The target was a PIN domain-containing protein from Candidatus Thermoplasmatota.

Target sequence: MRAVILDTNALMMPYQFGINIERELSRLLGVCRIIVPTAVVEEVEKLSQQDGEVGRAATLGLSIIKKRGFRLMECAHKGDDGVIEAALKVDGAIVTNDKELKQKAKELELSVIYLRGGNRLEMEEELL

Starting nanobody, numbered sequentially along the chain: EVQLVESGGGVVQPGGSLRLSCAASGFTSSINAMYWYRQAAGIERELIARIVNDKRRKYVDSVKGRFTISRDNSENTMYLQMNSLRAEDTGLYYCAKVYLGPNSHFIALIWGQGTLVTVSS

Predicted structure:
């Protein structure tokens, strides 16, 4: 069973692009473990306090975590480093569209799942 | 200051065995992802094995079943047990380890200096 790690922008995708992230991950990987680092939950919680589209996107993301019961993982690092930490600990693929995080993941031989064309998740596998 | 020191390289006959060591010091993060690379003359450095915190191990096909990556109980020293060595395994072997700096913008691999393995008849 593959593990996948969601970053903040992945949790914003359902609102921003109208995608069902769980269904897309199932299409790509079949049964997988969906993990959210606690630093990402904290960031999304902060964003949910904002007015407008960002706040609504973050609020939907939090609702999805709760309703679907995504697994939370406590990490020592915050931000991108927290996502990397989680992925390295469980050898998980990172779900993100952040170019900097994608490049860091590639340098560390971690697989990346990203949104292409505004409507589909795609996977770039590590070479091993 | 972070440091990796490889050891255990040498000359061995085909079919022989060697055990490489990589001693890590100065790393303070709980992340312990470590890698072995090798570089033969005239080609790019290639990843051959990886071990991560959950002890999941991955190998390139050419070494599967012959090489075993592991760590000691302290998790500060990584090993590569190389069995059934072949001429094509000759090269400079590097260890690498993930370094997470105090800022969220500094993630890098730290490299050792390499240890030479020569497989010759």
């Amino acid at each position: 069973m593959r593990a996948v790690i969601l970053d903040t922008n992945a949790l914003m995708m359902p609102y921003q692009f109208g995608i069902n992230i769980e269904r897309e991950l199932s299409r790509l990987l079949g049964v997988c473990r969906i993990i959210v680092p606690t630093a990402v939950v904290e960031e999304v919680e902060k964003l949910s306090q904002q007015d407008g589209e960002v706040g609504r996107a973050a609020t939907l993301g939090l609702s999805i975590i709760k309703k679907r019961g995504f697994r939370l993982m406590e990490c020592a690092h915050k931000g991108d480093d927290g996502v990397i930490e989680a992925a390295l600990k469980v050898d998980g693929a990172i779900v993100t569209n952040d170019k900097e995080l994608k490049q860091k993941a590639k340098e560390l031989e971690l697989s990346v799942i990203y949104l292409r064309g505004g409507n589909r998740l795609e996977m770039e596998e590590e070479l091993l | 200051e972070v440091q990796l020191v490889e050891s255990g390289g040498g000359v061995v006959q085909p079919g022989g065995s060697l055990r490489l060591s990589c001693a890590a010091s100065g790393f303070t993060s709980s992340i312990n992802a470590m890698y072995w690379y090798r570089q033969a003359a005239g080609i790019e450095r290639e990843l051959i094995a990886r071990i991560v915190n959950d002890k999941r191990r991955k190998y390139v096909d050419s070494v599967k079943g012959r090489f075993t990556i592991s760590r000691d109980n302290s998790e500060n020293t990584m090993y590569l047990q190389m069995n059934s060595l072949r001429a094509e395994d000759t090269g400079l072997y590097y260890c690498a380890k993930v370094y997470l700096g105090p800022n969220s913008h500094f993630i890098a691999l730290i490299w050792g200096q390499g240890t030479l393995v020569t497989v010759s008849s």

All structures and outcomes described here were predicted by computation, and none was measured in an experiment.

In trial 1, alanine in place of Arg56 and valine in place of Leu100 left the nanobody with tighter predicted binding. In CDR2, Ala56 still touched target Asp91 but gave up the arginine's salt bridge. In CDR3, the shorter Val100 kept target His77 and lost Asp81. Elsewhere, framework Tyr37 gained a hydrogen bond to target Glu109, while some contacts with target Leu88 and Lys89 disappeared. Neither change could be credited alone, and both passed into the current lead.

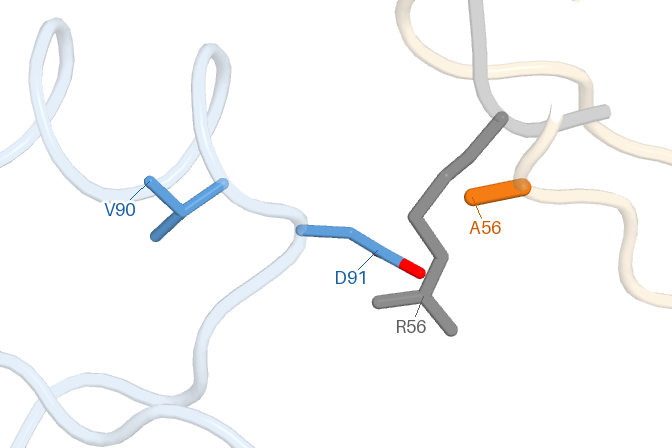
Alanine in place of Arg56 beside target Val90 and Asp91, with the old side chain gray, the new one orange and target residues blue. Dashes in these pictures mark polar contacts in a single prediction; a bond that most other predictions lack is treated as absent in the text.

Trial 2 introduced valine in place of Tyr35 and methionine in place of Lys58, and the result was a decline in predicted binding. Tyr35, in CDR1, had hydrogen-bonded to the backbone of target Leu108, and Lys58, in CDR2, had formed salt bridges with target Asp91 and Glu126. Neither nonpolar replacement could supply those bonds, a plausible cause, although the variant could not be placed reliably on the target. It was set aside.

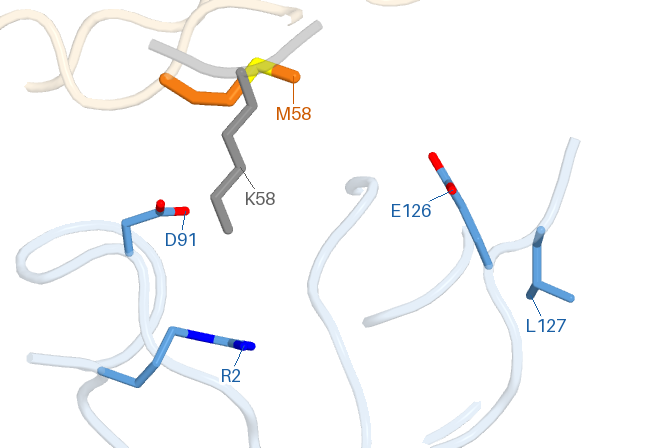
Methionine in place of Lys58, with target Arg2, Asp91, Glu126 and Leu127.

When it came to glycine in place of Val52, in trial 3, modelled binding stayed about where it was. Removing this CDR2 side chain ended its contact with target Asp91, and binder Arg50 lost a hydrogen bond to the backbone of target Glu109. These losses apparently cost little, but the current lead kept its valine.

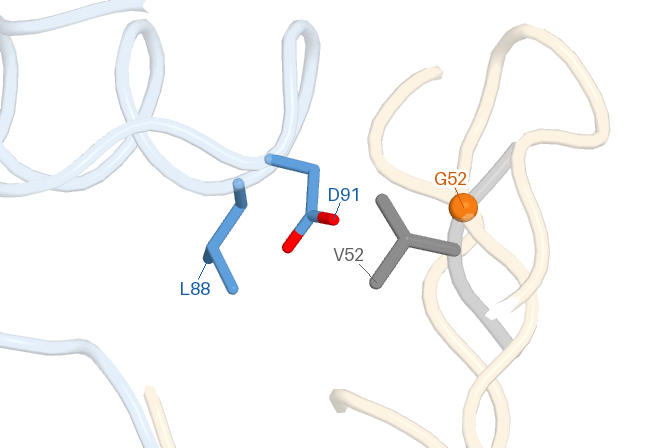
Glycine in place of Val52, near target Leu88 and Asp91.

With tryptophan in place of Arg50, in trial 4, predicted binding was improved. The CDR2 arginine had made salt bridges with target Asp91 and Glu126 as well as its backbone hydrogen bond, whereas tryptophan only grazed target Glu109. Binder Lys58 also ceased to lie close to target Arg2. Relief of that repulsion may have helped, though the contacts did not fully explain the gain. Trp50 was carried forward.

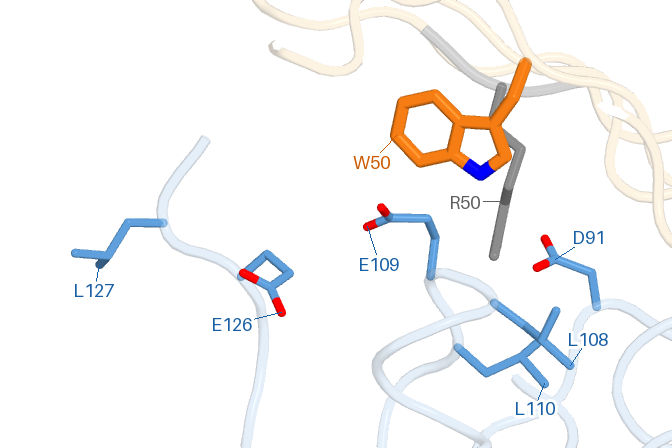
Tryptophan in place of Arg50, with target residues including Asp91, Glu109 and Glu126.

In trial 5, valine in place of Ala33, arginine in place of Lys58 and histidine in place of Ile107 left the computed hold on the target far looser than the current lead's. Ala33 had brushed target Leu88, Lys58 had paired with target Asp91, and Ile107, in CDR3, had rested against target Asp81, Ile84 and Leu108. No dependable structure emerged to show which change mattered, and none was kept.

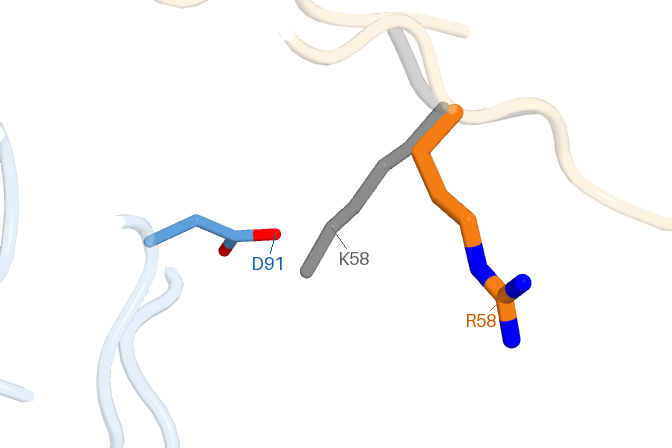
Arginine in place of Lys58 near target Asp91, with the variant laid onto the earlier design's pose.

Tyrosine in place of Ala33 and arginine in place of Tyr35, in trial 6, left the nanobody binding far less tightly by prediction, with its position uncertain. The first added a large ring beside target Leu88. The second put a flexible, charged chain where a ring had lain against target Leu108 and Glu109. Crowding or lost packing could have been responsible, and the current lead stood.

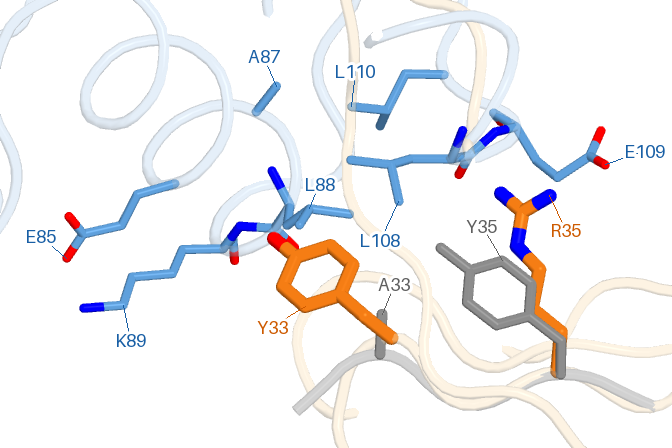
Arginine in place of Tyr35 and tyrosine in place of Ala33, overlaid on the earlier pose near target Leu88, Leu108 and Glu109.

Introducing serine in place of Lys58, in trial 7, brought a steep decline in predicted binding, and the change was dropped. Serine had neither the length nor the charge to maintain the salt bridge with target Asp91, and no convincing complex was found. Because the change came alone, it suggested that lysine's reach or charge mattered greatly in this design.

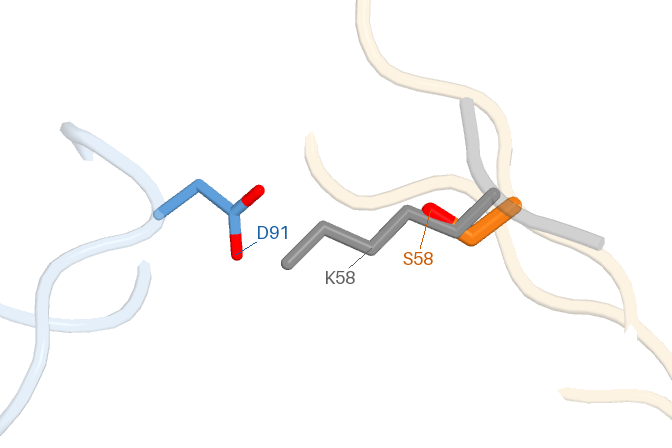
Serine in place of Lys58, beside target Asp91.

As for trial 8, with tryptophan in place of Ser30, tyrosine in place of Ala33 and phenylalanine in place of Val98, computed binding got much worse. Ser30 had hydrogen-bonded to target Lys89, while Ala33 and Val98 had bordered target Leu88 from CDR1 and CDR3. The aromatic replacements may have been too bulky, but the uncertain structure could not confirm this. All were discarded.

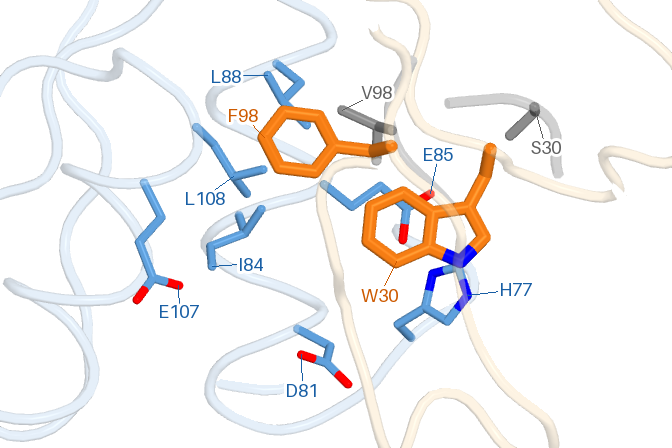
Tryptophan in place of Ser30 and phenylalanine in place of Val98, overlaid on the earlier pose near target Ile84, Glu85 and Leu88.

Under glutamate in place of Ile31 and leucine in place of Tyr35, in trial 9, predicted binding was severely impaired. Ile31, in CDR1, had leaned on target Glu85 and Leu88, so glutamate risked both charge repulsion and the loss of nonpolar contact. Leucine lacked the hydroxyl for bonding to the backbone of target Leu108. Without a reliable structure these remained inferences, and the current lead was unchanged.

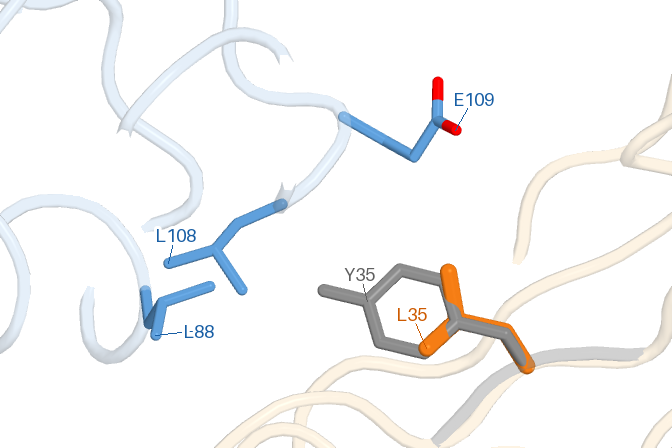
Leucine in place of Tyr35, overlaid on the earlier pose with target Leu88, Leu108 and Glu109.

In trial 10, methionine in place of Tyr35, tyrosine in place of Val52 and phenylalanine in place of Val98 made the modelled grip far looser. Both valines had touched target Leu88, where larger rings might not have fitted, and methionine could not reproduce the hydrogen bond of Tyr35. The variant had no well-defined placement and was not retained.

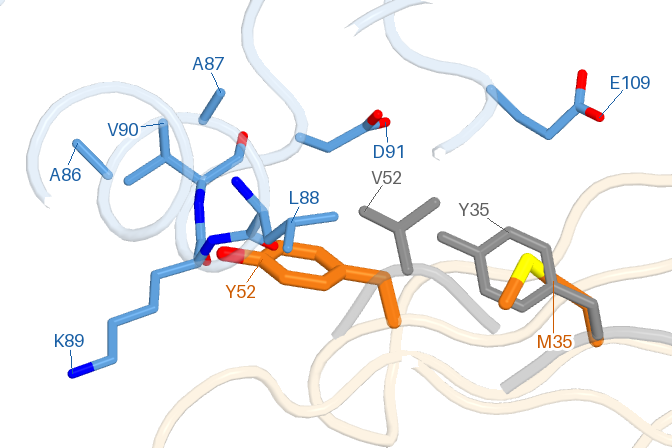
Tyrosine in place of Val52 and methionine in place of Tyr35, overlaid on the earlier pose near target Leu88, Asp91 and Glu109.

Alanine in place of Ser30 and tyrosine in place of His105, in trial 11, left a nanobody expected to bind much less tightly. Alanine removed the hydroxyl that could bond to target Lys89, and tyrosine enlarged a CDR3 residue that had only skimmed target Asp81 and Lys104. Those modest contacts did not readily explain so large a loss, and the new geometry was uncertain. Neither change was kept.

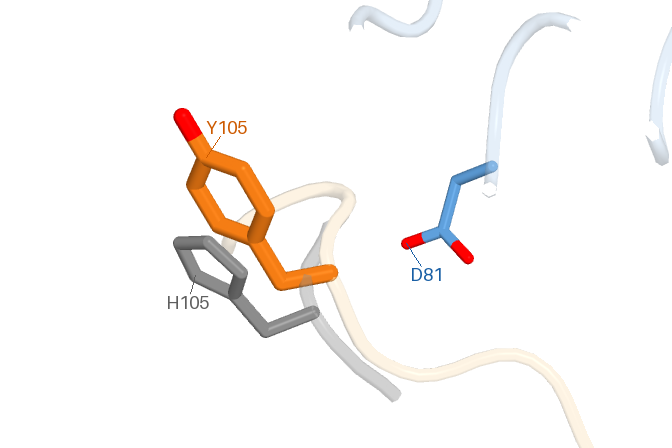
Tyrosine in place of His105, beside target Asp81.

Trial 12 introduced threonine in place of Ser29 and isoleucine in place of Val52, and what followed was a decline in computed binding. Binder position 29 made no lasting contact in either form, and Ile52 met target Leu88 and Asp91 just as valine had. The contacts offered no explanation, and the current lead stayed.

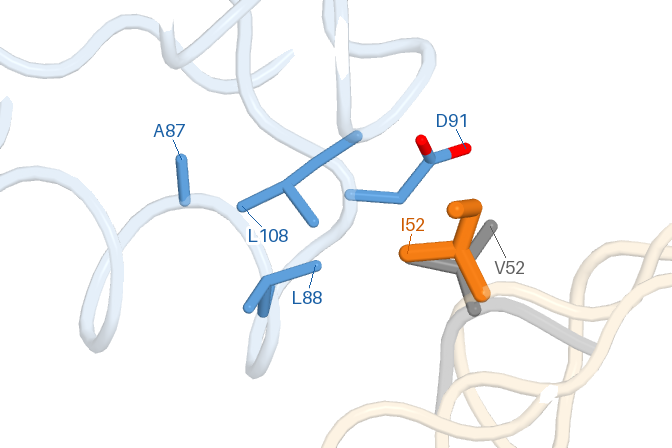
Isoleucine in place of Val52, with target Ala87, Leu88, Asp91 and Leu108.

When it came to leucine in place of Asp54, threonine in place of Phe106 and lysine in place of Leu109, in trial 13, predicted binding got better. In CDR3, Leu109 had lain against target Leu108, whereas Lys109 hydrogen-bonded to the backbone of target Glu107 and formed a salt bridge with target Glu109. Binder positions 54 and 106 made little or no contact before or after, and binder Ile107 gained target His77 and Glu85. The lysine's bonds were a plausible cause, though it was never tested alone. All three changes entered the current lead.

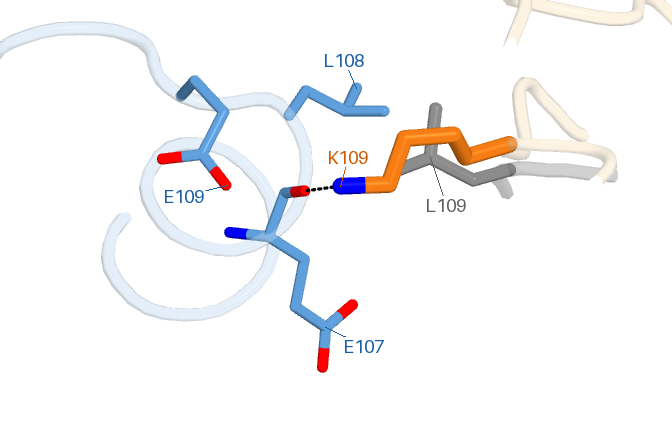
Lysine in place of Leu109, facing target Glu107, Leu108 and Glu109.

With histidine in place of Ile107, in trial 14, modelled binding was essentially preserved. The ring kept the isoleucine's contacts with target His77, Asp81, Ile84 and Glu85 and added Leu88, while binder Val100 lost target His77. This tolerance hinted that the other changes had caused the loss in trial 5, although the surrounding sequence now differed. Isoleucine was retained.

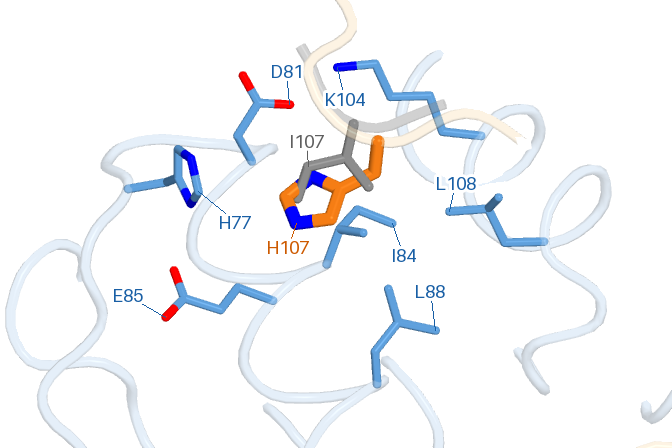
Histidine in place of Ile107, among target His77, Asp81, Ile84, Glu85 and Leu88.

In trial 15, glutamine in place of Ile31 left the predicted hold far looser than the current lead's. Glutamine scarcely reached target Glu85 and Leu88, binder Ser30 lost its bond to target Lys89, and binder Ile107 lost target His77 and Glu85. The branched, nonpolar Ile31 appeared to support contacts beyond its own, and it stayed.

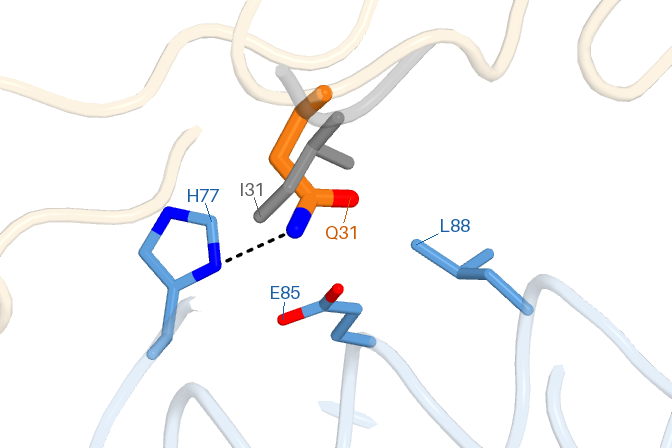
Glutamine in place of Ile31 near target His77, Glu85 and Leu88, with the old binder laid onto the new pose.

Glycine in place of Val52, tried again in trial 16, left the nanobody with tighter computed binding. Gly52 gave up target Leu88 and only brushed Asp91, but binder Trp50 now reached Asp91, and binder Ile31 and Asn53 reached target Lys89. The gain came despite losses that included the Lys58 salt bridge and the Ser30 hydrogen bond. The same change had been neutral alongside Arg50, so the freed space may have let tryptophan settle closer, though other positions had also changed since then. Gly52 joined the current lead.

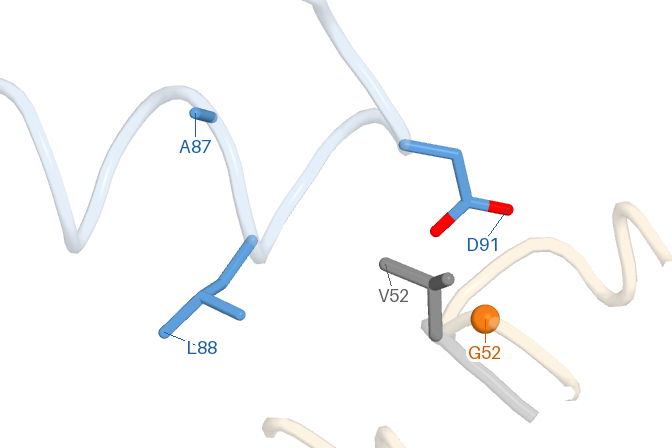
Glycine in place of Val52, with target Ala87, Leu88 and Asp91.

Introducing glycine in place of Lys55, in trial 17, produced no real shift in predicted binding. The CDR2 lysine had bonded to target Asp91 through its backbone, whereas glycine made only faint contact. Neither that bond nor the side chain seemed essential, and the change was not adopted.

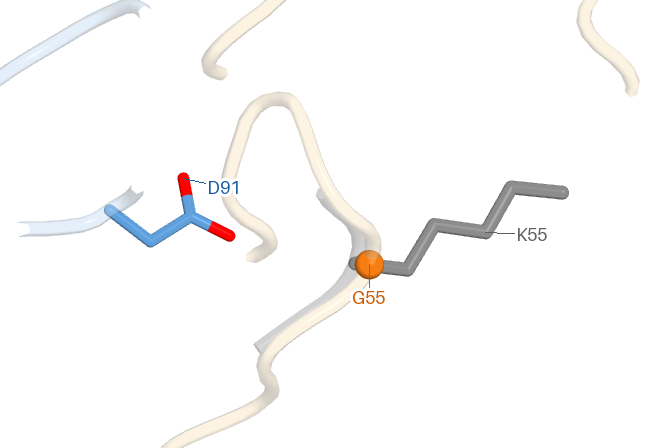
Glycine in place of Lys55, beside target Asp91.

The best design was that of trial 16, which had a confidently modelled interface and was predicted to bind far better than the starting nanobody. It carried Trp50, Gly52, Leu54, Ala56, Val100, Thr106 and Lys109.

Final sequence: EVQLVESGGGVVQPGGSLRLSCAASGFTSSINAMYWYRQAAGIERELIAWIGNLKARKYVDSVKGRFTISRDNSENTMYLQMNSLRAEDTGLYYCAKVYVGPNSHTIAKIWGQGTLVTVSS

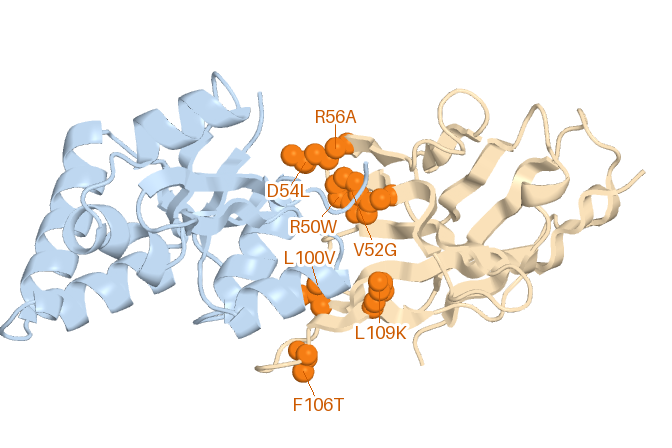
The whole final complex, with the target pale blue, the binder pale orange and side chains that differ from the start as orange spheres.

The predictions favored a binder that met target Leu88 with compact nonpolar side chains, Ile31 and Val98, and covered target His77, Asp81 and Ile84 with isoleucine or histidine at position 107. Along target Glu107 to Glu109, they favored hydrogen-bond donors and a complementary charge, supplied by Tyr35, Tyr37 and Lys109. Around target Asp91, the preferred arrangement combined Trp50, a small Gly52 and hydrogen bonds from the CDR2 backbone. Binder Lys58 was worth keeping, although it finally bonded to target Ser111 and no longer to Asp91.

The clearest changes to avoid were polar glutamine at binder position 31 and short, uncharged serine at 58. Designs that replaced Tyr35 or enlarged Ala33 or Val98 were also consistently disfavored, though those changes were only ever tried in combination.